A phenylalanine on a helix of TsaE, the tRNA threonylcarbamoyladenosine biosynthesis protein of Haemophilus influenzae, sits at the center of this binding site, with acidic side chains beside it. The binder is an 87-residue miniprotein. All structures and changes in binding described here come from computation, not experiment.

Target sequence: MESLTQYIPDEFSMLRFGKKFAEILLKLHTEKAIMVYLNGDLGAGKTTLTRGMLQGIGHQGNVKSPTYTLVEEYNIAGKMIYHFDLYRLADPEELEFMGIRDYFNTDSICLIEWSEKGQGILPEADILVNIDYYDDARNIELIAQTNLGKNIISAFSN

Starting binder: MAPIMAQILDEVQRRLAGQLSPVVYHFLRALRKRALRKFREAAGSERRERQVLRIGIRVAKHILFGQHAAVLEEVAARAKAKHGYHD

Here is the predicted structure of the unmutated complex.
Amino acid sequence: MESLTQYIPDEFSMLRFGKKFAEILLKLHTEKAIMVYLNGDLGAGKTTLTRGMLQGIGHQGNVKSPTYTLVEEYNIAGKMIYHFDLYRLADPEELEFMGIRDYFNTDSICLIEWSEKGQGILPEADILVNIDYYDDARNIELIAQTNLGKNIISAFSN
Amino acid sequence: MAPIMAQILDEVQRRLAGQLSPVVYHFLRALRKRALRKFREAAGSERRERQVLRIGIRVAKHILFGQHAAVLEEVAARAKAKHGYHD
């Protein structure tokens, strides 16, 4: 299983990493959604990374975690990107009632905060993103879960 | 006869006419369709019907951004009483 660790000294570096990550994902064309699980404690930088990803590839506007709506959709450069925050999810079946299964079977990108709340309904991740504190900086660990995830990590080196 | 979840959503949309954005309105219509399907699948199981209703109401709260919860809860309570759902 392939992994990558990146030191992130500040917010600008987080946004720049997010842009590079999103540019790699945007070039992929798949029959199913690219599943990205964003892991980290409250305030670790999951939403900052997501903002860097979305704004970095052309989103005009604010990026907030969709705590109440559970999902926010973005159409950027012809690619559908779905940002999930499942913190308030009480029952994974709520995701079926919201119709999110349709998102999983399209050429899209799913960025999922608090993915454990959706266990049993969410597809497996292609890539895990672990954001940990390192003093006043962060370390990001990308862990591939599928061959697609391995390809994504390899693209960071090219 | 419209299932209880459809009655709840129709009344919420009626009471909040002019206060819901087109995006929110669209999502509530989509929820209505999916809930009707889930109720048909639950036919003959009171336990499953109650679960579908509970989940549908929670999803409606998410779609409303936690706003208008009092309206949703009042409408849901009246519909539950009318249909004999006393929980």
């Amino acid at each position: 299983m392939e992994s990558l660790t990146q030191y992130i000294p500040d917010e600008f570096s987080m946004l720049r990493f997010g842009k590079k990550f999103a540019e790699i994902l945007l070039k992929l064309h798949t029959e199913k959604a690219i599943m990205v699980y964003l892991n980290g404690d409250l305030g670790a930088g999951k939403t900052t990374l997501t903002r860097g990803m979305l704004q970095g590839i052309g989103h005009q506007g604010n990026v907030k975690s969709p705590t109440y709506t559970l999902v926010e959709e973005y159409n950027i450069a012809g690619k559908m990107i779905y940002h999930f925050d499942l913190y308030r999810l009480a029952d994974p079946e709520e995701l079926e009632f919201m119709g999110i299964r349709d998102y999983f079977n399209t050429d899209s990108i799913c960025l999922i905060e608090w993915s454990e709340k959706g266990q049993g309904i969410l597809p497996e991740a292609d890539i895990l993103v672990n954001i940990d504190y390192y003093d006043d900086a962060r370390n990001i660990e990308l862990i591939a879960q599928t061959n697609l995830g391995k390809n994504i990590i390899s693209a960071f080196s090219n | 006869m419209a299932p209880i979840m459809a009655q709840i959503l129709d009344e919420v949309q009626r009471r909040l006419a002019g206060q819901l954005s087109p995006v929110v309105y669209h999502f509530l219509r989509a929820l209505r369709k999916r809930a009707l399907r889930k109720f048909r699948e639950a036919a003959g199981s009171e336990r499953r019907e109650r679960q579908v209703l509970r989940i549908g109401i929670r999803v409606a709260k998410h779609i409303l951004f936690g706003q208008h919860a009092a309206v949703l809860e009042e409408v849901a309570a009246r519909a539950k009483a009318k249909h004999g759902y006393h929980d």

Binder helices 2 and 3 surround that phenylalanine, F97, and bring basic residues to the target's E93, E94 and E96. Each step edits the current lead, initially the starting binder.

What does H62R do on helix 3?

Prediction: The effect is positive, and this variant becomes the current lead. Arginine keeps histidine's contacts with target Y68 and L70, and replaces its hydrogen bond to E94 with a salt bridge, a plausible source of the gain. It also takes over binder R58's hydrogen bond to the target's R88 backbone.

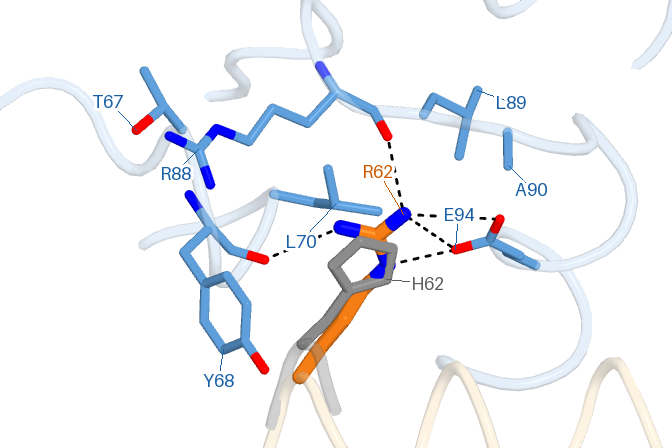
H62R, with the old side chain gray, the new one orange, and target residues including Y68, R88 and E94 blue. Throughout, dashed lines are the polar contacts of just the one model drawn; only those that persist from model to model count as bonds in the text.

What happens when L31I/R34F/R62F alters both helices?

Prediction: The effect is strongly negative. No reliable bound structure emerges, so only the old contacts offer clues: binder L31 and R34 lie against target F97, and phenylalanine cannot reproduce R62's polar bonds. The edits' individual shares are unknown.

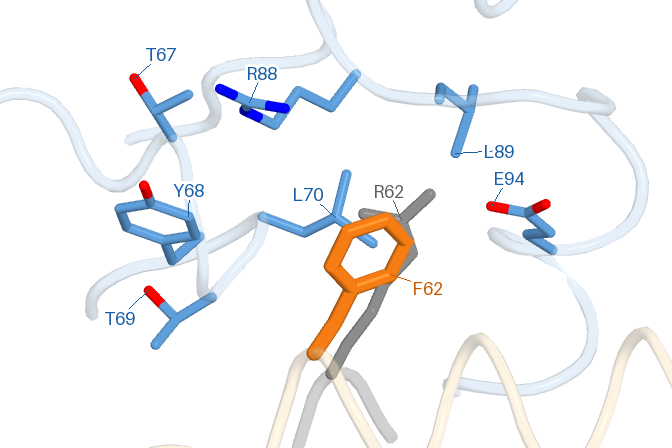
R62F beside target Y68, L70 and E94.

And F27G/Q51R/R62F, across the same helices?

Prediction: Again the effect is strongly negative, and the binder cannot be placed with confidence. In the current lead, F27 and Q51 hardly engage the target. R62F, shared with the previous step, is the natural suspect, although it is never tested alone.

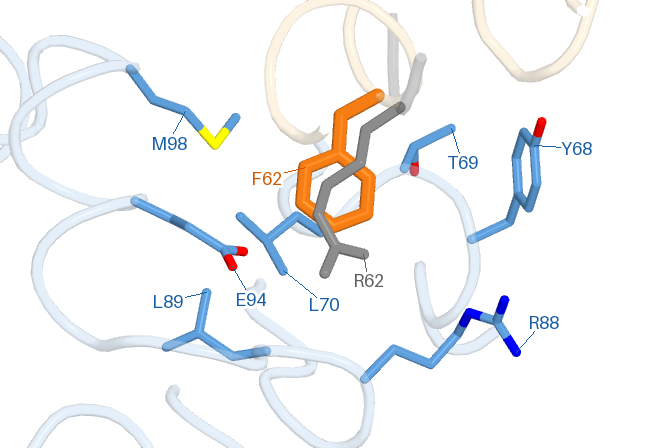
R62F with target L70, E94 and M98.

What follows from F27R/K61G/R62H, which returns histidine to helix 3?

Prediction: A positive effect, and all three edits carry forward. R27 grazes target T69, V71 and M98, while position 61 loses its backbone hydrogen bond to target Y68. H62 resumes its original contacts, binder R58 regains the target's R88 backbone, and binder F65 again meets T69. Since arginine outranks histidine in the first step, the other edits may supply the benefit, but the contacts do not show how.

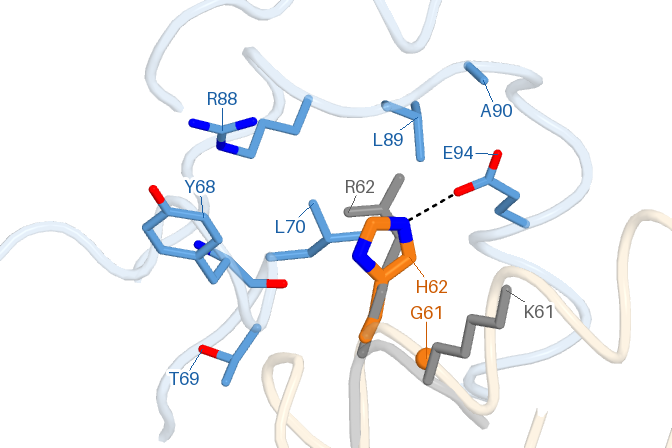
R62H and K61G near target Y68, T69 and E94.

How does R34N/R58V/H62L fare on helices 2 and 3?

Prediction: Its effect is negative. N34 gains a hydrogen bond to the target's F97 backbone, but V58 only brushes target E94, and L62 retains just the contact with L70. Losing the polar bonds to E94 and the nearby target backbone probably outweighs any gain.

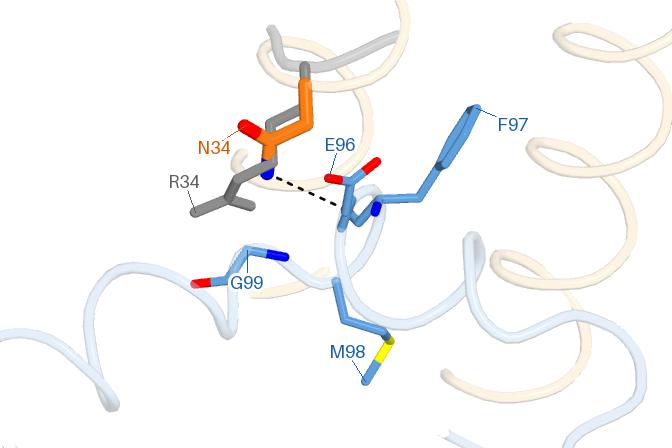
R34N alongside target E96, F97 and G99.

What about R58L alone, on helix 3?

Prediction: This too has a negative effect. Leucine still rests against target E94, but gives up the salt bridge, the hydrogen bond to R88's backbone and the contact with A90. A new salt bridge from binder R54 to target D91 does not compensate, suggesting that position 58 needs arginine's reach and charge.

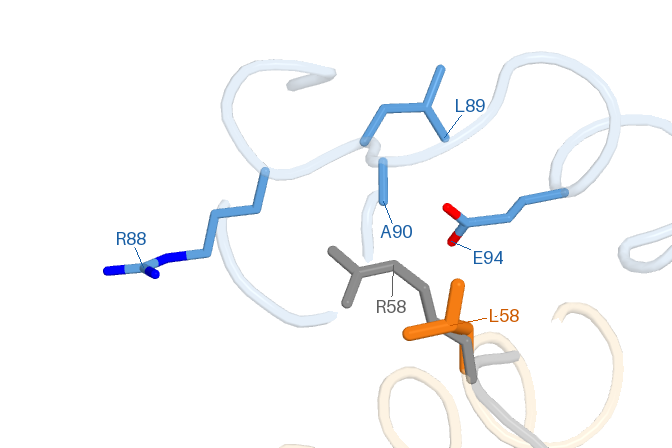
R58L next to target R88, A90 and E94.

How does K38F on helix 2 affect the design?

Prediction: The effect is neutral, so K38 stays. The ring lies against target E96 and F97 but forfeits lysine's salt bridges to E93 and E96. New bridges, from binder R27 to target E73 and binder R34 to target D102, may balance the loss.

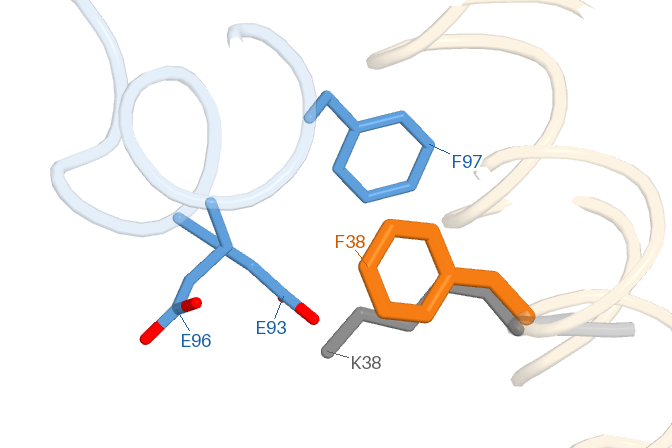
K38F with target E93, E96 and F97.

What comes of R34N/Q51R/G66P, spanning both helices and the loop after helix 3?

Prediction: The effect is positive, making this the current lead. N34 stays against target F97 and adds hydrogen bonds to the E96 and F97 backbone. Where Q51 only skims target D91 and E93, R51 forms salt bridges with both, though binder R48 loses its bridge to E93. P66 has no lasting target contact. The new polar bonds seem well suited to this acidic stretch, but no single edit can claim the credit.

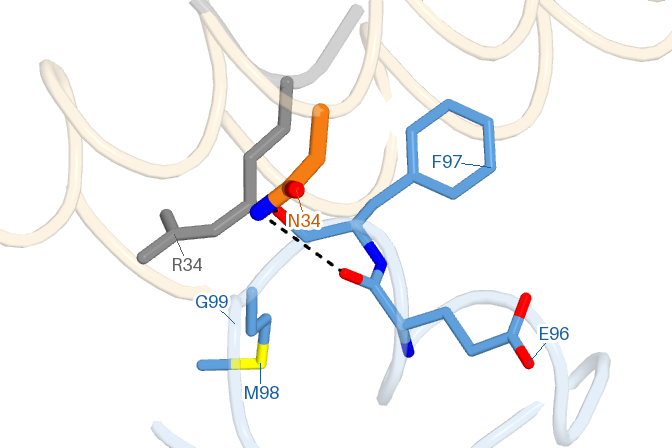
R34N beside target E96, F97 and M98.

What does F65G do in that loop?

Prediction: The effect is essentially neutral, and the edit is not kept. Removing the ring ends its contact with target Y68, but binder P66 now meets that tyrosine, perhaps standing in for it.

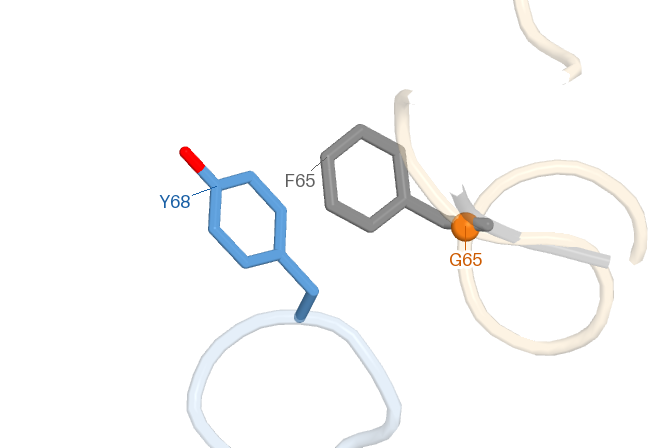
F65G and target Y68.

How does R27F/G56M/H62I play out on helices 2 and 3?

Prediction: It has a large negative effect. F27 trades a hydrogen bond to the target's V71 backbone for a hydrophobic patch including L70, M98 and Y103, while M56, like glycine, scarcely reaches F97. I62 touches target M98 but loses histidine's hydrogen bonds to Y68 and E94. The added nonpolar contact apparently cannot replace the polar bonds, though methionine's bulk could also contribute.

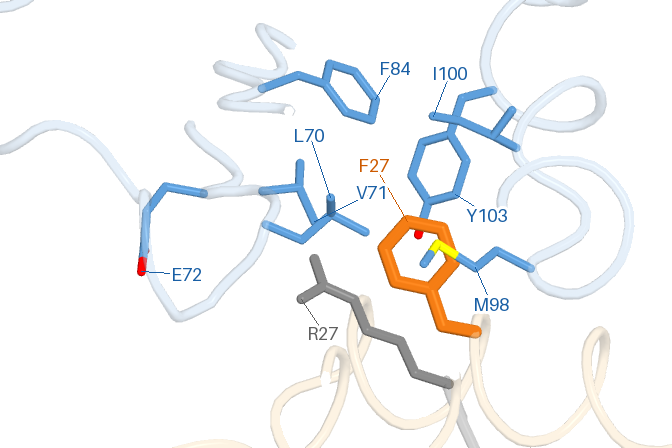
R27F among target L70, V71, M98 and Y103.

What if helix 3 receives I55Y?

Prediction: The effect is strongly negative. Tyrosine keeps isoleucine's contacts with target E93, E94 and F97 and adds a hydrogen bond to D91, so its own contacts do not explain the drop. The larger ring may disturb the surrounding fit: binder N34 loses its bond to target E96, and binder K38 no longer presses against E93.

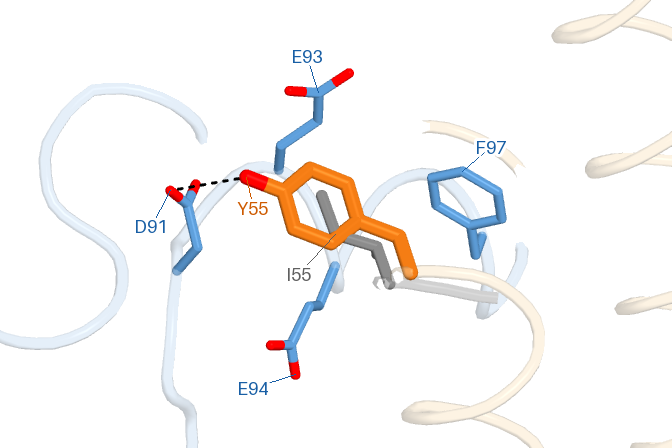
I55Y with target D91, E93, E94 and F97.

And V52L/R58W/V59N, all along helix 3?

Prediction: The effect is strongly negative, with no dependable model of the complex. In the current lead, both valines touch target F97 and R58 pairs with target E94. Crowding, burial of a polar asparagine and loss of the salt bridge are all possible causes.

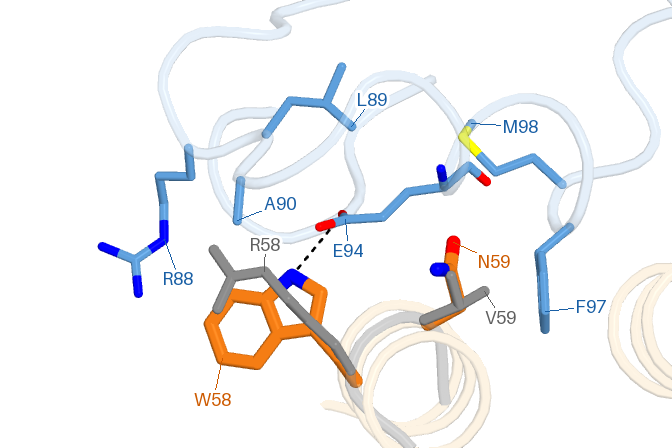
V59N and R58W near target E94, F97 and M98.

What does H26R bring to helix 2?

Prediction: A slight positive effect, and the edit is kept. Histidine has no persistent target contact, whereas the longer, charged arginine forms a salt bridge with target E73. Binder R27 pairs with E73 too, so charge complementarity is the likely reason.

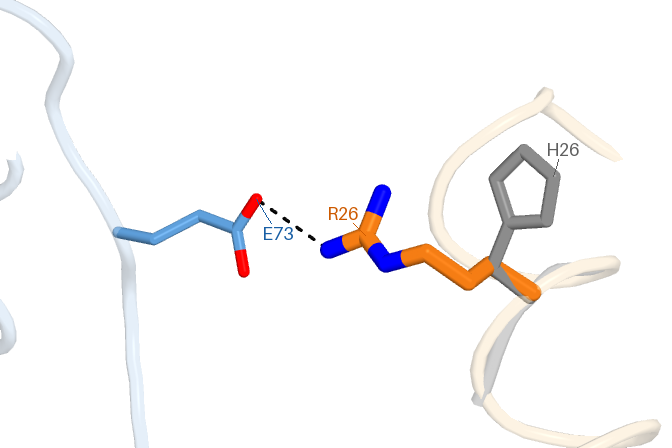
H26R and target E73.

How does the loop edit F65G behave with R26 present?

Prediction: This time the effect is slightly positive, and G65 joins the current lead. Binder P66 again takes over the contact with target Y68, while binder R27 leaves target V71 and E73 for the backbone of T69. The contacts give no clear reason for the small difference from the earlier F65G step.

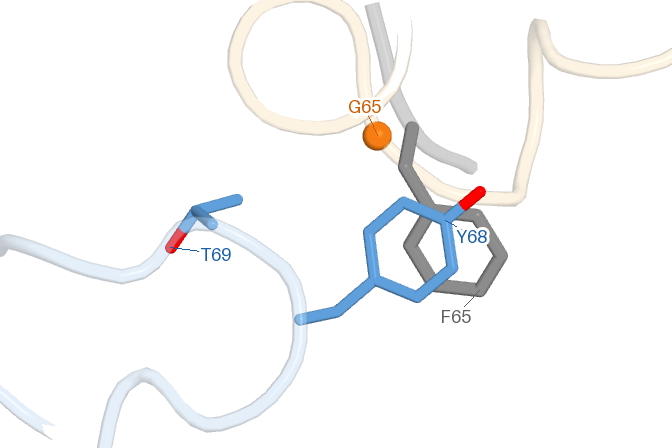
F65G beside target Y68 and T69.

What does the charge reversal R78E do on helix 4?

Prediction: Its effect is neutral, and R78 stays. Neither side chain makes a stable contact with the target, which probably explains the indifference.

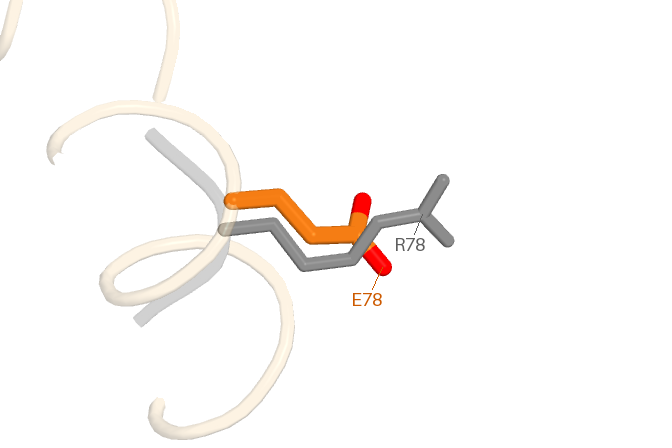
R78E, with no target residue close enough to draw.

The best design overall carries H26R/F27R/R34N/Q51R/K61G/F65G/G66P. It has a confidently modelled interface and is predicted to bind far better than the start.

Final binder: MAPIMAQILDEVQRRLAGQLSPVVYRRLRALRKNALRKFREAAGSERRERRVLRIGIRVAGHILGPQHAAVLEEVAARAKAKHGYHD

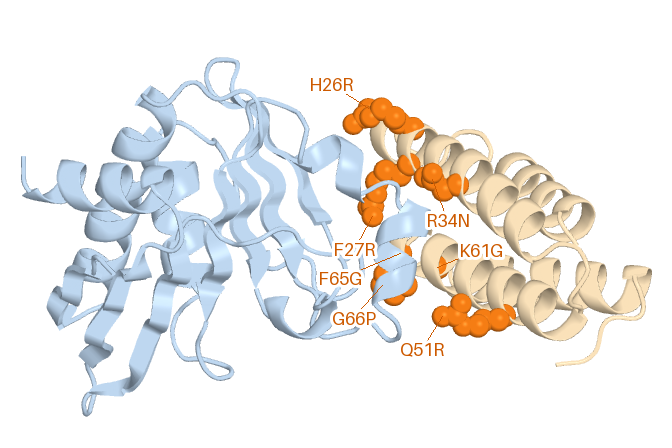
The final complex, with the target pale blue, the binder pale orange and side chains that differ from the start as orange spheres.

What does this target want from a binder?

The predictions favor a compact hydrophobic pocket around target F97, built from binder L31, A35, V52, I55 and V59. Beside it, they favor polar partners for target E94 and the neighboring loop backbone: arginine at binder position 58, and histidine or arginine at 62.

At the rim, the best design matches acids with bases: binder R26 with target E73, R51 with D91 and E93, and K38 with E93 and E96, although phenylalanine at 38 does about as well. Binder R27 and N34 hydrogen-bond to the target's backbone, but like R51 they are supported only in combination with other edits. With P66 against target Y68, the binder needs no ring at 65.

The predictions argue against tyrosine at binder position 55 and against hydrophobic replacements at 58 or 62, where every variant carrying one falls behind the design it is made from.